Q: The target is a HEAT repeat domain-containing protein from Candidatus Bathyarchaeota archaeon.

Target sequence: MEKWQEELLELIRNNQFREVVNRAVKIAKETGRYDEVARFLIGAGSGAGCRDEESAIMLIQEAEKIARDATVRDLARRAITVIRS

Starting nanobody, numbered sequentially: EVQLQASGGGLVQPGGSLRLSCAASGITSSIFLMSWYRQAPGKQREVVATIMEDGITNYQDSVEGRFTISRDMAKNTVYLQMNSLKPEDTAVYFCNALTATPSATLYWGQGTQVTVSS

This is the structural model for those sequences.
Amino acid sequence: MEKWQEELLELIRNNQFREVVNRAVKIAKETGRYDEVARFLIGAGSGAGCRDEESAIMLIQEAEKIARDATVRDLARRAITVIRS
Amino acid sequence: EVQLQASGGGLVQPGGSLRLSCAASGITSSIFLMSWYRQAPGKQREVVATIMEDGITNYQDSVEGRFTISRDMAKNTVYLQMNSLKPEDTAVYFCNALTATPSATLYWGQGTQVTVSS
């Protein structure tokens, strides 16, 4: 697991979801790894570690904005549908 | 045709352990993530544990430290090791898989009953 992933997971465990979003945007811009960061946010928001639907959707909506690949944006939209269902 | 089948449920005393399996067949694209869900009578379905393709795991607070999700990539099978079981863990457990390509697709498995009771 990479250090930026560890950092974001720690923030999630501490319920700092706004900070997760802010830090993820910064990491994507600094590294150029937009779709990798977006996929991580989709997975984390879809996962069991998010306390509530609103926090999960916050992460995944940001992933959709970060993503450059249309397939990754489609994945984000599908994940939101699963959460709201 | 994609199918997921959960198995390994049963009746166990509090403090006991069970290992659930979910075998996936017919999947031809990359699995983005797999999750275990549970649904108790009269309750909404809830996600319990998730494993991402890169092996990152996460857990619902109520099961962290007691449950472990793992995957055998050779068998396309995901497992849930459940230790220190409590009566509140009683539910039907089932898995799903979210694939990313060619388009995002969600597949649900059939469930297995877990009952924790004296």

A: All structures and binding effects here are computed, not measured, and may be mistaken.

Q: In the binder, do A to L at position 100 and T to Y at position 101 weaken or strengthen the association?

A: They greatly weaken it, by prediction. In CDR3, L100 extends alanine's contact with target L75 to R78 and A79. Y101 hydrogen-bonds to target D74, where threonine only grazed T71. But the binder shifts and loses contacts with target R39, M1 and G47, so the larger pair may be levering it out of place.

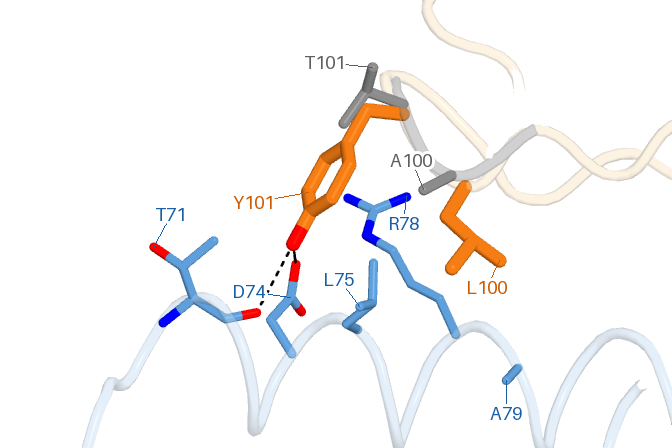
A to L at position 100 and T to Y at position 101 near target D74, L75 and R78, with the old binder overlaid on the new pose, old side chains gray, new ones orange and target residues blue. Dashes in these pictures mark polar contacts in a single prediction; only those that persist from model to model count as bonds in the text.

Q: Is it true that Y to L at position 59 and L to Q at position 98 would leave binding unaffected?

A: No, predicted binding drops sharply. Binder L98 rested against target L75, which polar glutamine hardly reaches, probably a poor trade on a greasy surface. Position 59 only skims the target either way, though neighboring binder N58 loses its hydrogen bond to target A48.

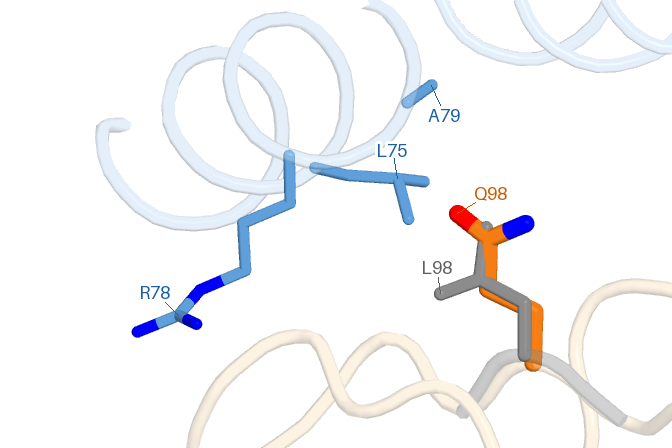
L to Q at position 98, with target L75, R78 and A79.

Q: I only have budget for improvements. Do L to S at position 33 and T to R at position 50 qualify?

A: They don't; modelled binding falls a long way. Binder T50 lay against target G47 and hydrogen-bonded to the A48 backbone. Arginine bonds to the S46 backbone instead, the pose moves, and binder M52 leaves target F40 and G43. Arginine may be too long here. Position 33 makes little contact before or after.

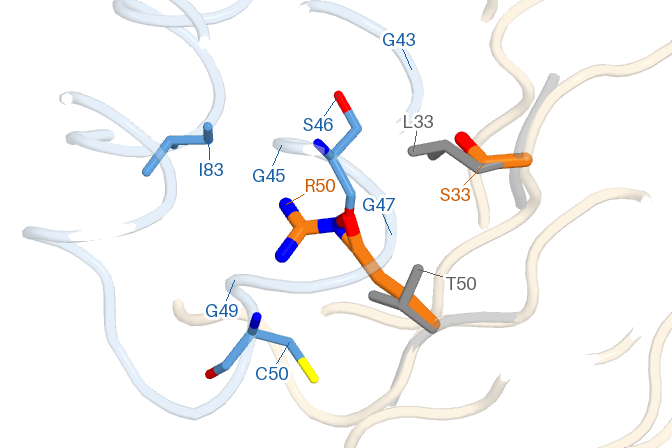
T to R at position 50 and L to S at position 33 near target S46, G47 and C50, with the old binder overlaid on the new pose.

Q: M to W at position 52 with Y to E at position 59: good idea or bad?

A: Bad, with a large predicted loss and no reliable pose. Binder M52 fitted against target F40 and G43, where a rigid double ring may lack room. Removing the ring at position 59 could also contribute.

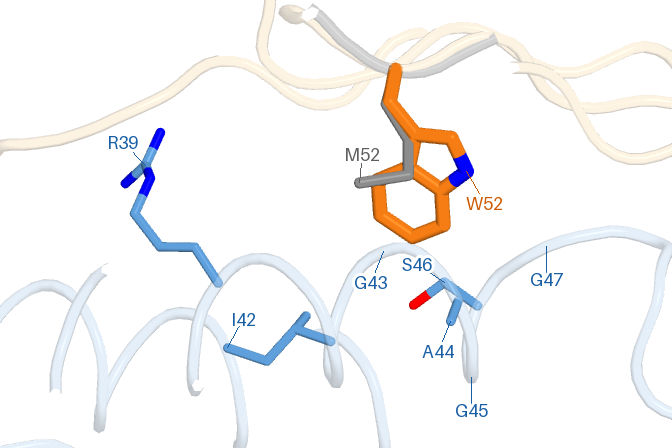
M to W at position 52, overlaid on the earlier pose near target R39, G43 and A44.

Q: Do L to F at position 33 and N to L at position 58 weaken or strengthen binding?

A: They are predicted to weaken it. Binder F33 now presses on target S46, while L58 trades asparagine's hydrogen bonds to the A48 and G49 backbone for nonpolar contact with A44 and A48. CDR3 loses some contact with target L75 and D74. Either replacement could be responsible.

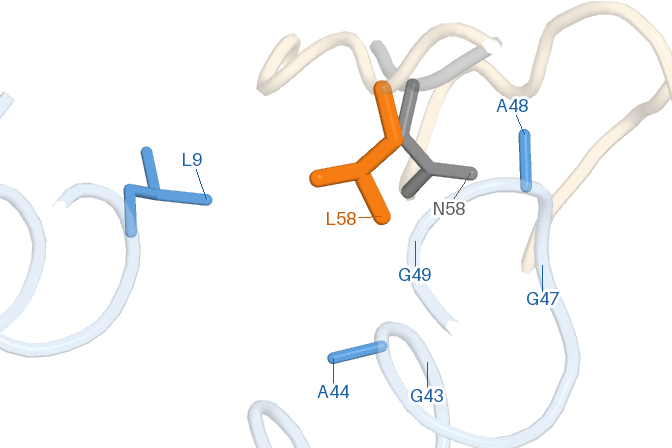
N to L at position 58, with target A44, A48 and G49.

Q: Would N to L at position 58 with S to T at position 103 leave binding unaffected?

A: No, predicted binding rises, and this becomes the best design so far. Binder L58 gives up the hydrogen bonds but covers target A44, A48 and G49, small residues that plausibly suit a nonpolar partner. Binder I56 also reaches target L9, while T103 only brushes R78. In hindsight, F33 looks the likelier problem in the previous step.

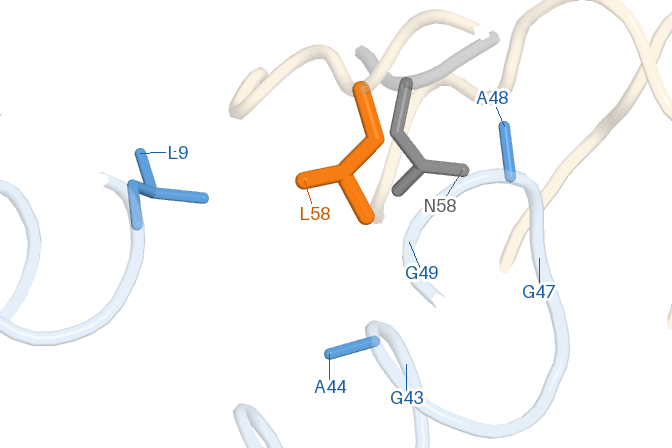
N to L at position 58, with target L9, A44, A48 and G49.

Q: Do F to L at position 32 and I to T at position 56 qualify as an improvement?

A: They don't; expected binding goes far down. In CDR1, F32 spanned target R39, I42, G43 and L75, and leucine misses G43. In CDR2, threonine scarcely reaches target M1, L9 and F40, which isoleucine covered. Both probably bury less nonpolar surface.

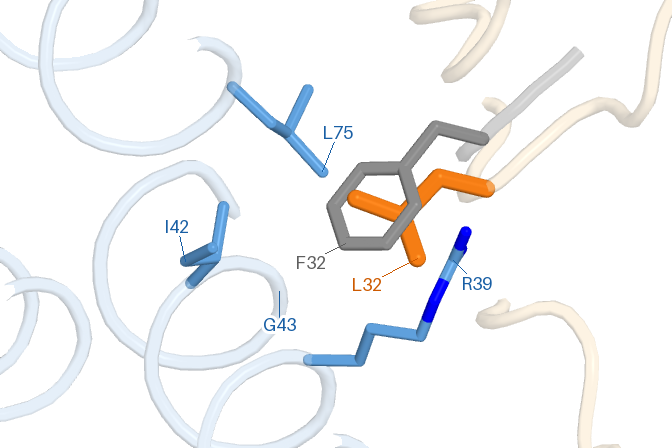
F to L at position 32, with target R39, I42, G43 and L75.

Q: Is F to Y at position 32 with A to W at position 104 a good idea?

A: No, predicted affinity drops steeply. Binder Y32 keeps the ring's contacts and adds hydrogen bonds to the target backbone at R39 and G43. W104 reaches beyond target L75 and R78 to A79 and V82, but alanine's backbone bond to R78 goes, and binder L106 loses V82. Crowding, or the cost of burying a hydroxyl, may outweigh the gains.

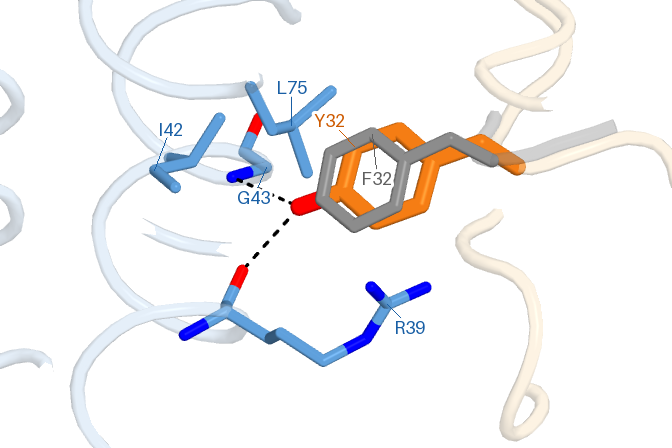
F to Y at position 32, with target R39, I42, G43 and L75.

Q: Do E to D at position 53 and D to Y at position 54 weaken or strengthen the association?

A: They weaken it in the prediction. The shorter acid at binder position 53 keeps the salt bridge to target R39. Y54 leans on R39 too, giving up aspartate's hydrogen bond to target Q5, and binder A100 slips off target L75. Those losses may explain the decline.

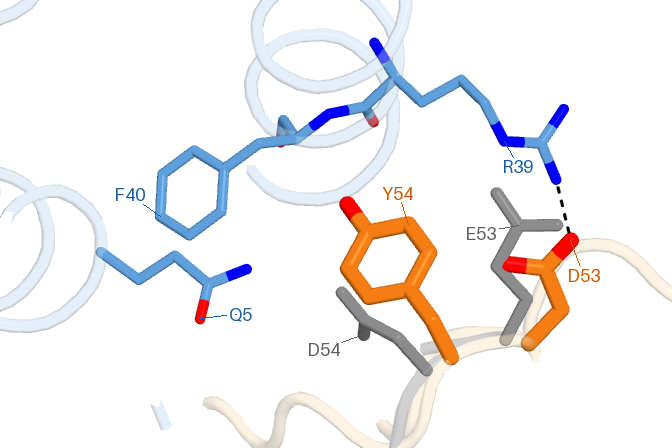
D to Y at position 54 and E to D at position 53, with target Q5, R39 and F40.

Q: Is it true that T to I at position 28 and T to S at position 103 leave binding unaffected?

A: Yes, essentially, as modelled, so neither is kept. Binder position 28 has no lasting target contact either way, and S103 rests on target R78, which threonine only brushed. Undoing the change at 103 seems to cost little, suggesting that L58 supplied the earlier gain.

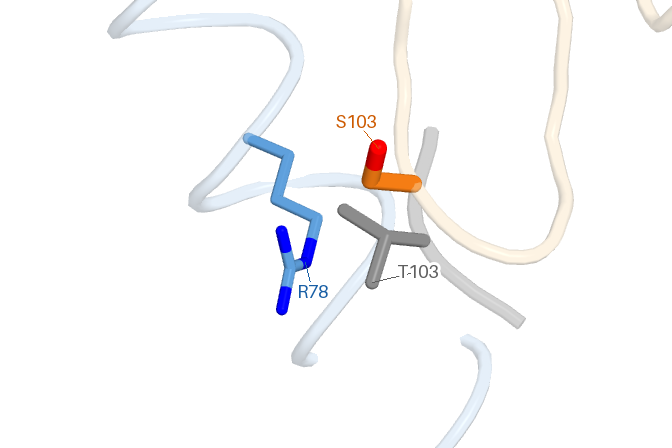
T to S at position 103, with target R78.

Q: Would T to N at position 50 and E to K at position 53 earn a place in my budget?

A: No, computed binding goes down heavily. Binder N50 preserves threonine's contacts with target G47 and A48. K53, however, loses the salt bridge and brings a positive charge near target R39, making it the likelier cause.

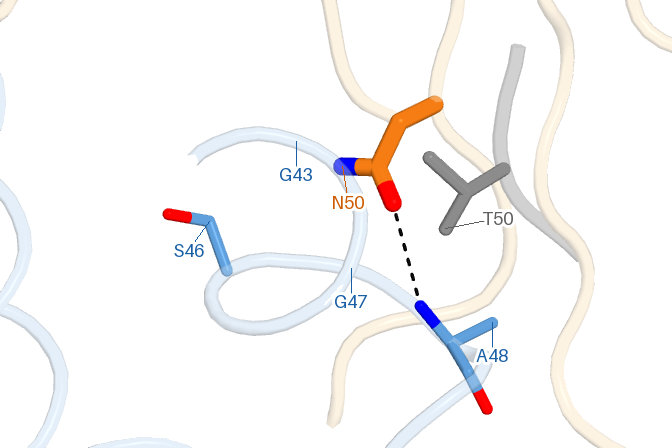
T to N at position 50, with target G47 and A48.

Q: M to R at position 52 with A to S at position 100: good idea or bad?

A: Good; predicted affinity rises, and both join the best design so far. Binder R52 keeps methionine's contacts with target F40 and G43 and hydrogen-bonds to the F40 backbone. S100 stays against target L75 and hydrogen-bonds to R39. Each seems to add a polar anchor without much crowding, though their shares can't be separated.

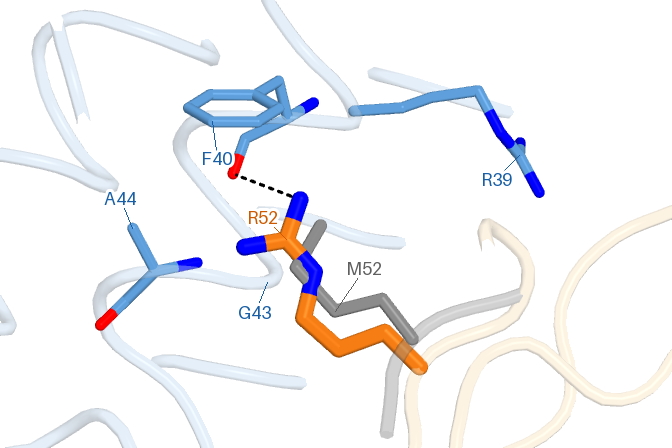
M to R at position 52, with target R39, F40 and G43.

Q: Do L to Q at position 33 and I to V at position 56 weaken or strengthen binding?

A: They weaken it considerably, by prediction. Binder Q33 hydrogen-bonds to target S46, which leucine only grazed, and V56 still touches target M1. Binder T50 shifts its packing from target A48 to G47. These contacts don't explain so large a loss.

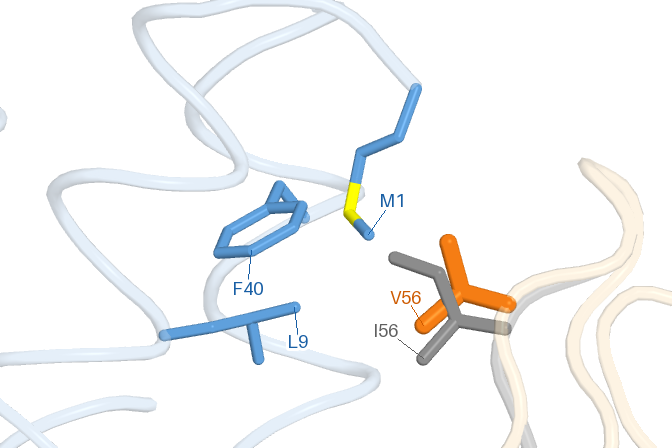
I to V at position 56, with target M1, L9 and F40.

Q: Would F to T at position 32 and T to Q at position 50 leave binding unaffected?

A: No, predicted binding drops drastically, with no dependable pose. Threonine is probably too small to replace the binder's ring between target I42 and L75, and glutamine may be too long for T50's place beside target A48.

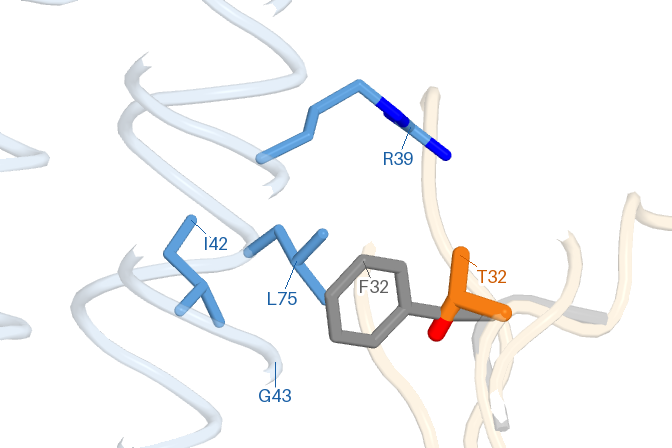
F to T at position 32, overlaid on the earlier pose with target R39, I42, G43 and L75.

Q: Do G to D at position 55 and Y to F at position 59 qualify as an improvement?

A: They qualify; modelled binding goes up, and both enter the best design so far. Binder position 55 has no steady target contact before or after, and F59 only skims target A48, as tyrosine did. The contacts leave the gain unexplained.

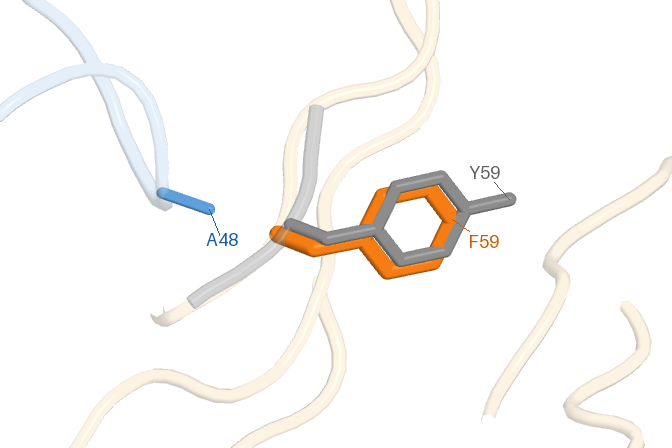
Y to F at position 59, with target A48.

Q: Is F to N at position 32 with L to I at position 106 a good idea or a bad one?

A: Bad; expected binding plunges, and the pose is uncertain. Small, polar asparagine seems a poor substitute for the ring covering target I42 and L75. Isoleucine is a milder change, but could disturb binder L106's fit against target V82.

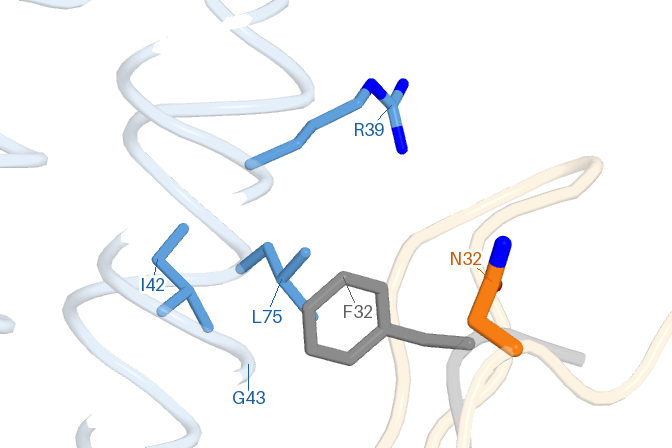
F to N at position 32, with target R39, I42, G43 and L75.

Q: Do L to P at position 58 and A to N at position 104 weaken or strengthen the association?

A: They severely weaken it in the prediction, leaving no trustworthy pose. Proline may distort the binder strand that held L58 against target A48. Asparagine may fit poorly where little A104 nestled against target L75 and R78.

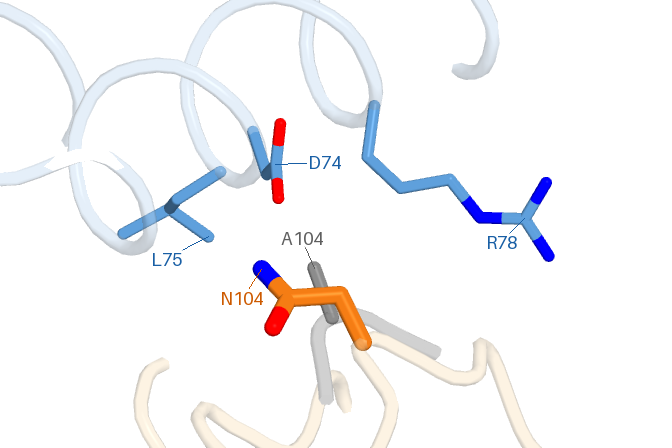
A to N at position 104, overlaid on the earlier pose with target D74, L75 and R78.

Q: Is it true that D to Q at position 54 and T to V at position 101 leave binding unaffected?

A: No, computed binding falls sharply. Valine has threonine's shape but lacks its hydroxyl, and binder position 101 loses its hydrogen bond to target T71. Q54 loses aspartate's faint contact with target Q5 and F40. The pose shifts and binder R52's bond to F40 goes too, so these small polar residues may help position the loops.

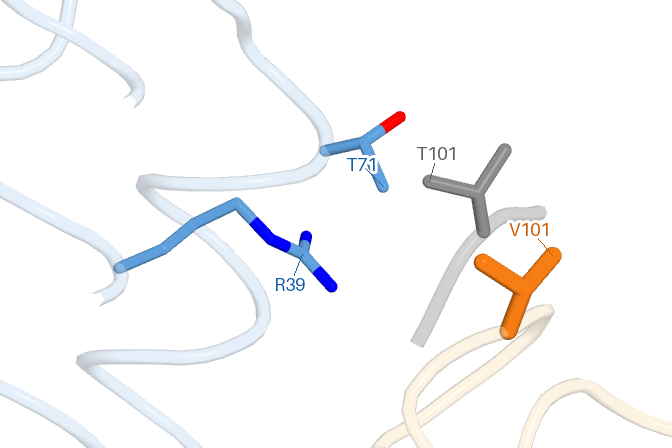
T to V at position 101, with target R39 and T71.

Q: Do S to F at position 35 and L to V at position 98 fit my budget for improvements?

A: They don't; predicted binding is far lower, and no convincing pose emerges. Binder S35 lay just within reach of target G47, where a ring may collide. Valine may also be too short to replace L98 against target L75.

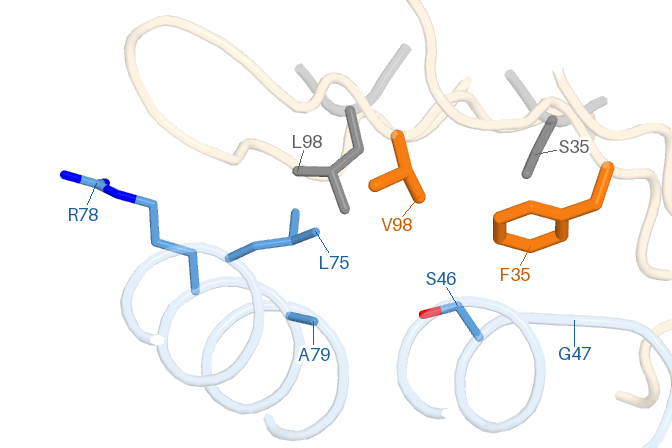
L to V at position 98 and S to F at position 35, overlaid on the earlier pose with target G47 and L75.

Q: Which design is best overall?

A: The one carrying R52, D55, L58, F59, S100 and T103. It is predicted to bind far better than the start, with a confidently modelled interface.

Final sequence: EVQLQASGGGLVQPGGSLRLSCAASGITSSIFLMSWYRQAPGKQREVVATIREDDITLFQDSVEGRFTISRDMAKNTVYLQMNSLKPEDTAVYFCNALTSTPTATLYWGQGTQVTVSS

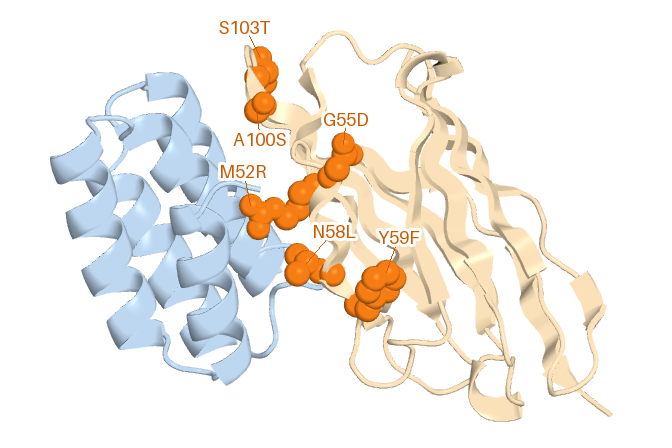
The final complex, with the target pale blue, the binder pale orange and side chains that differ from the start as orange spheres.

Q: What does this target want from a binder?

A: The predictions favor nonpolar cover for its helices: binder F32 across target R39, I42, G43 and L75, I56 on M1 and F40, L98 and a small A104 on L75, and L106 on V82. At the target's loop around A48, they favor binder V47, a compact T50 and a nonpolar L58.

They also favor well-placed polar groups: binder E53 and S100 meeting target R39, a flexible R52 reaching the F40 backbone, and T101 bonding to T71.

Since replacements came in pairs, individual blame is inferred. Still, the predictions argue against replacing binder F32, shortening I56 or L98, reversing the charge at 53, or adding bulk at 35, 50, 100, 101 or 104. Extra contacts alone do not ensure better predicted binding, especially when they displace existing ones.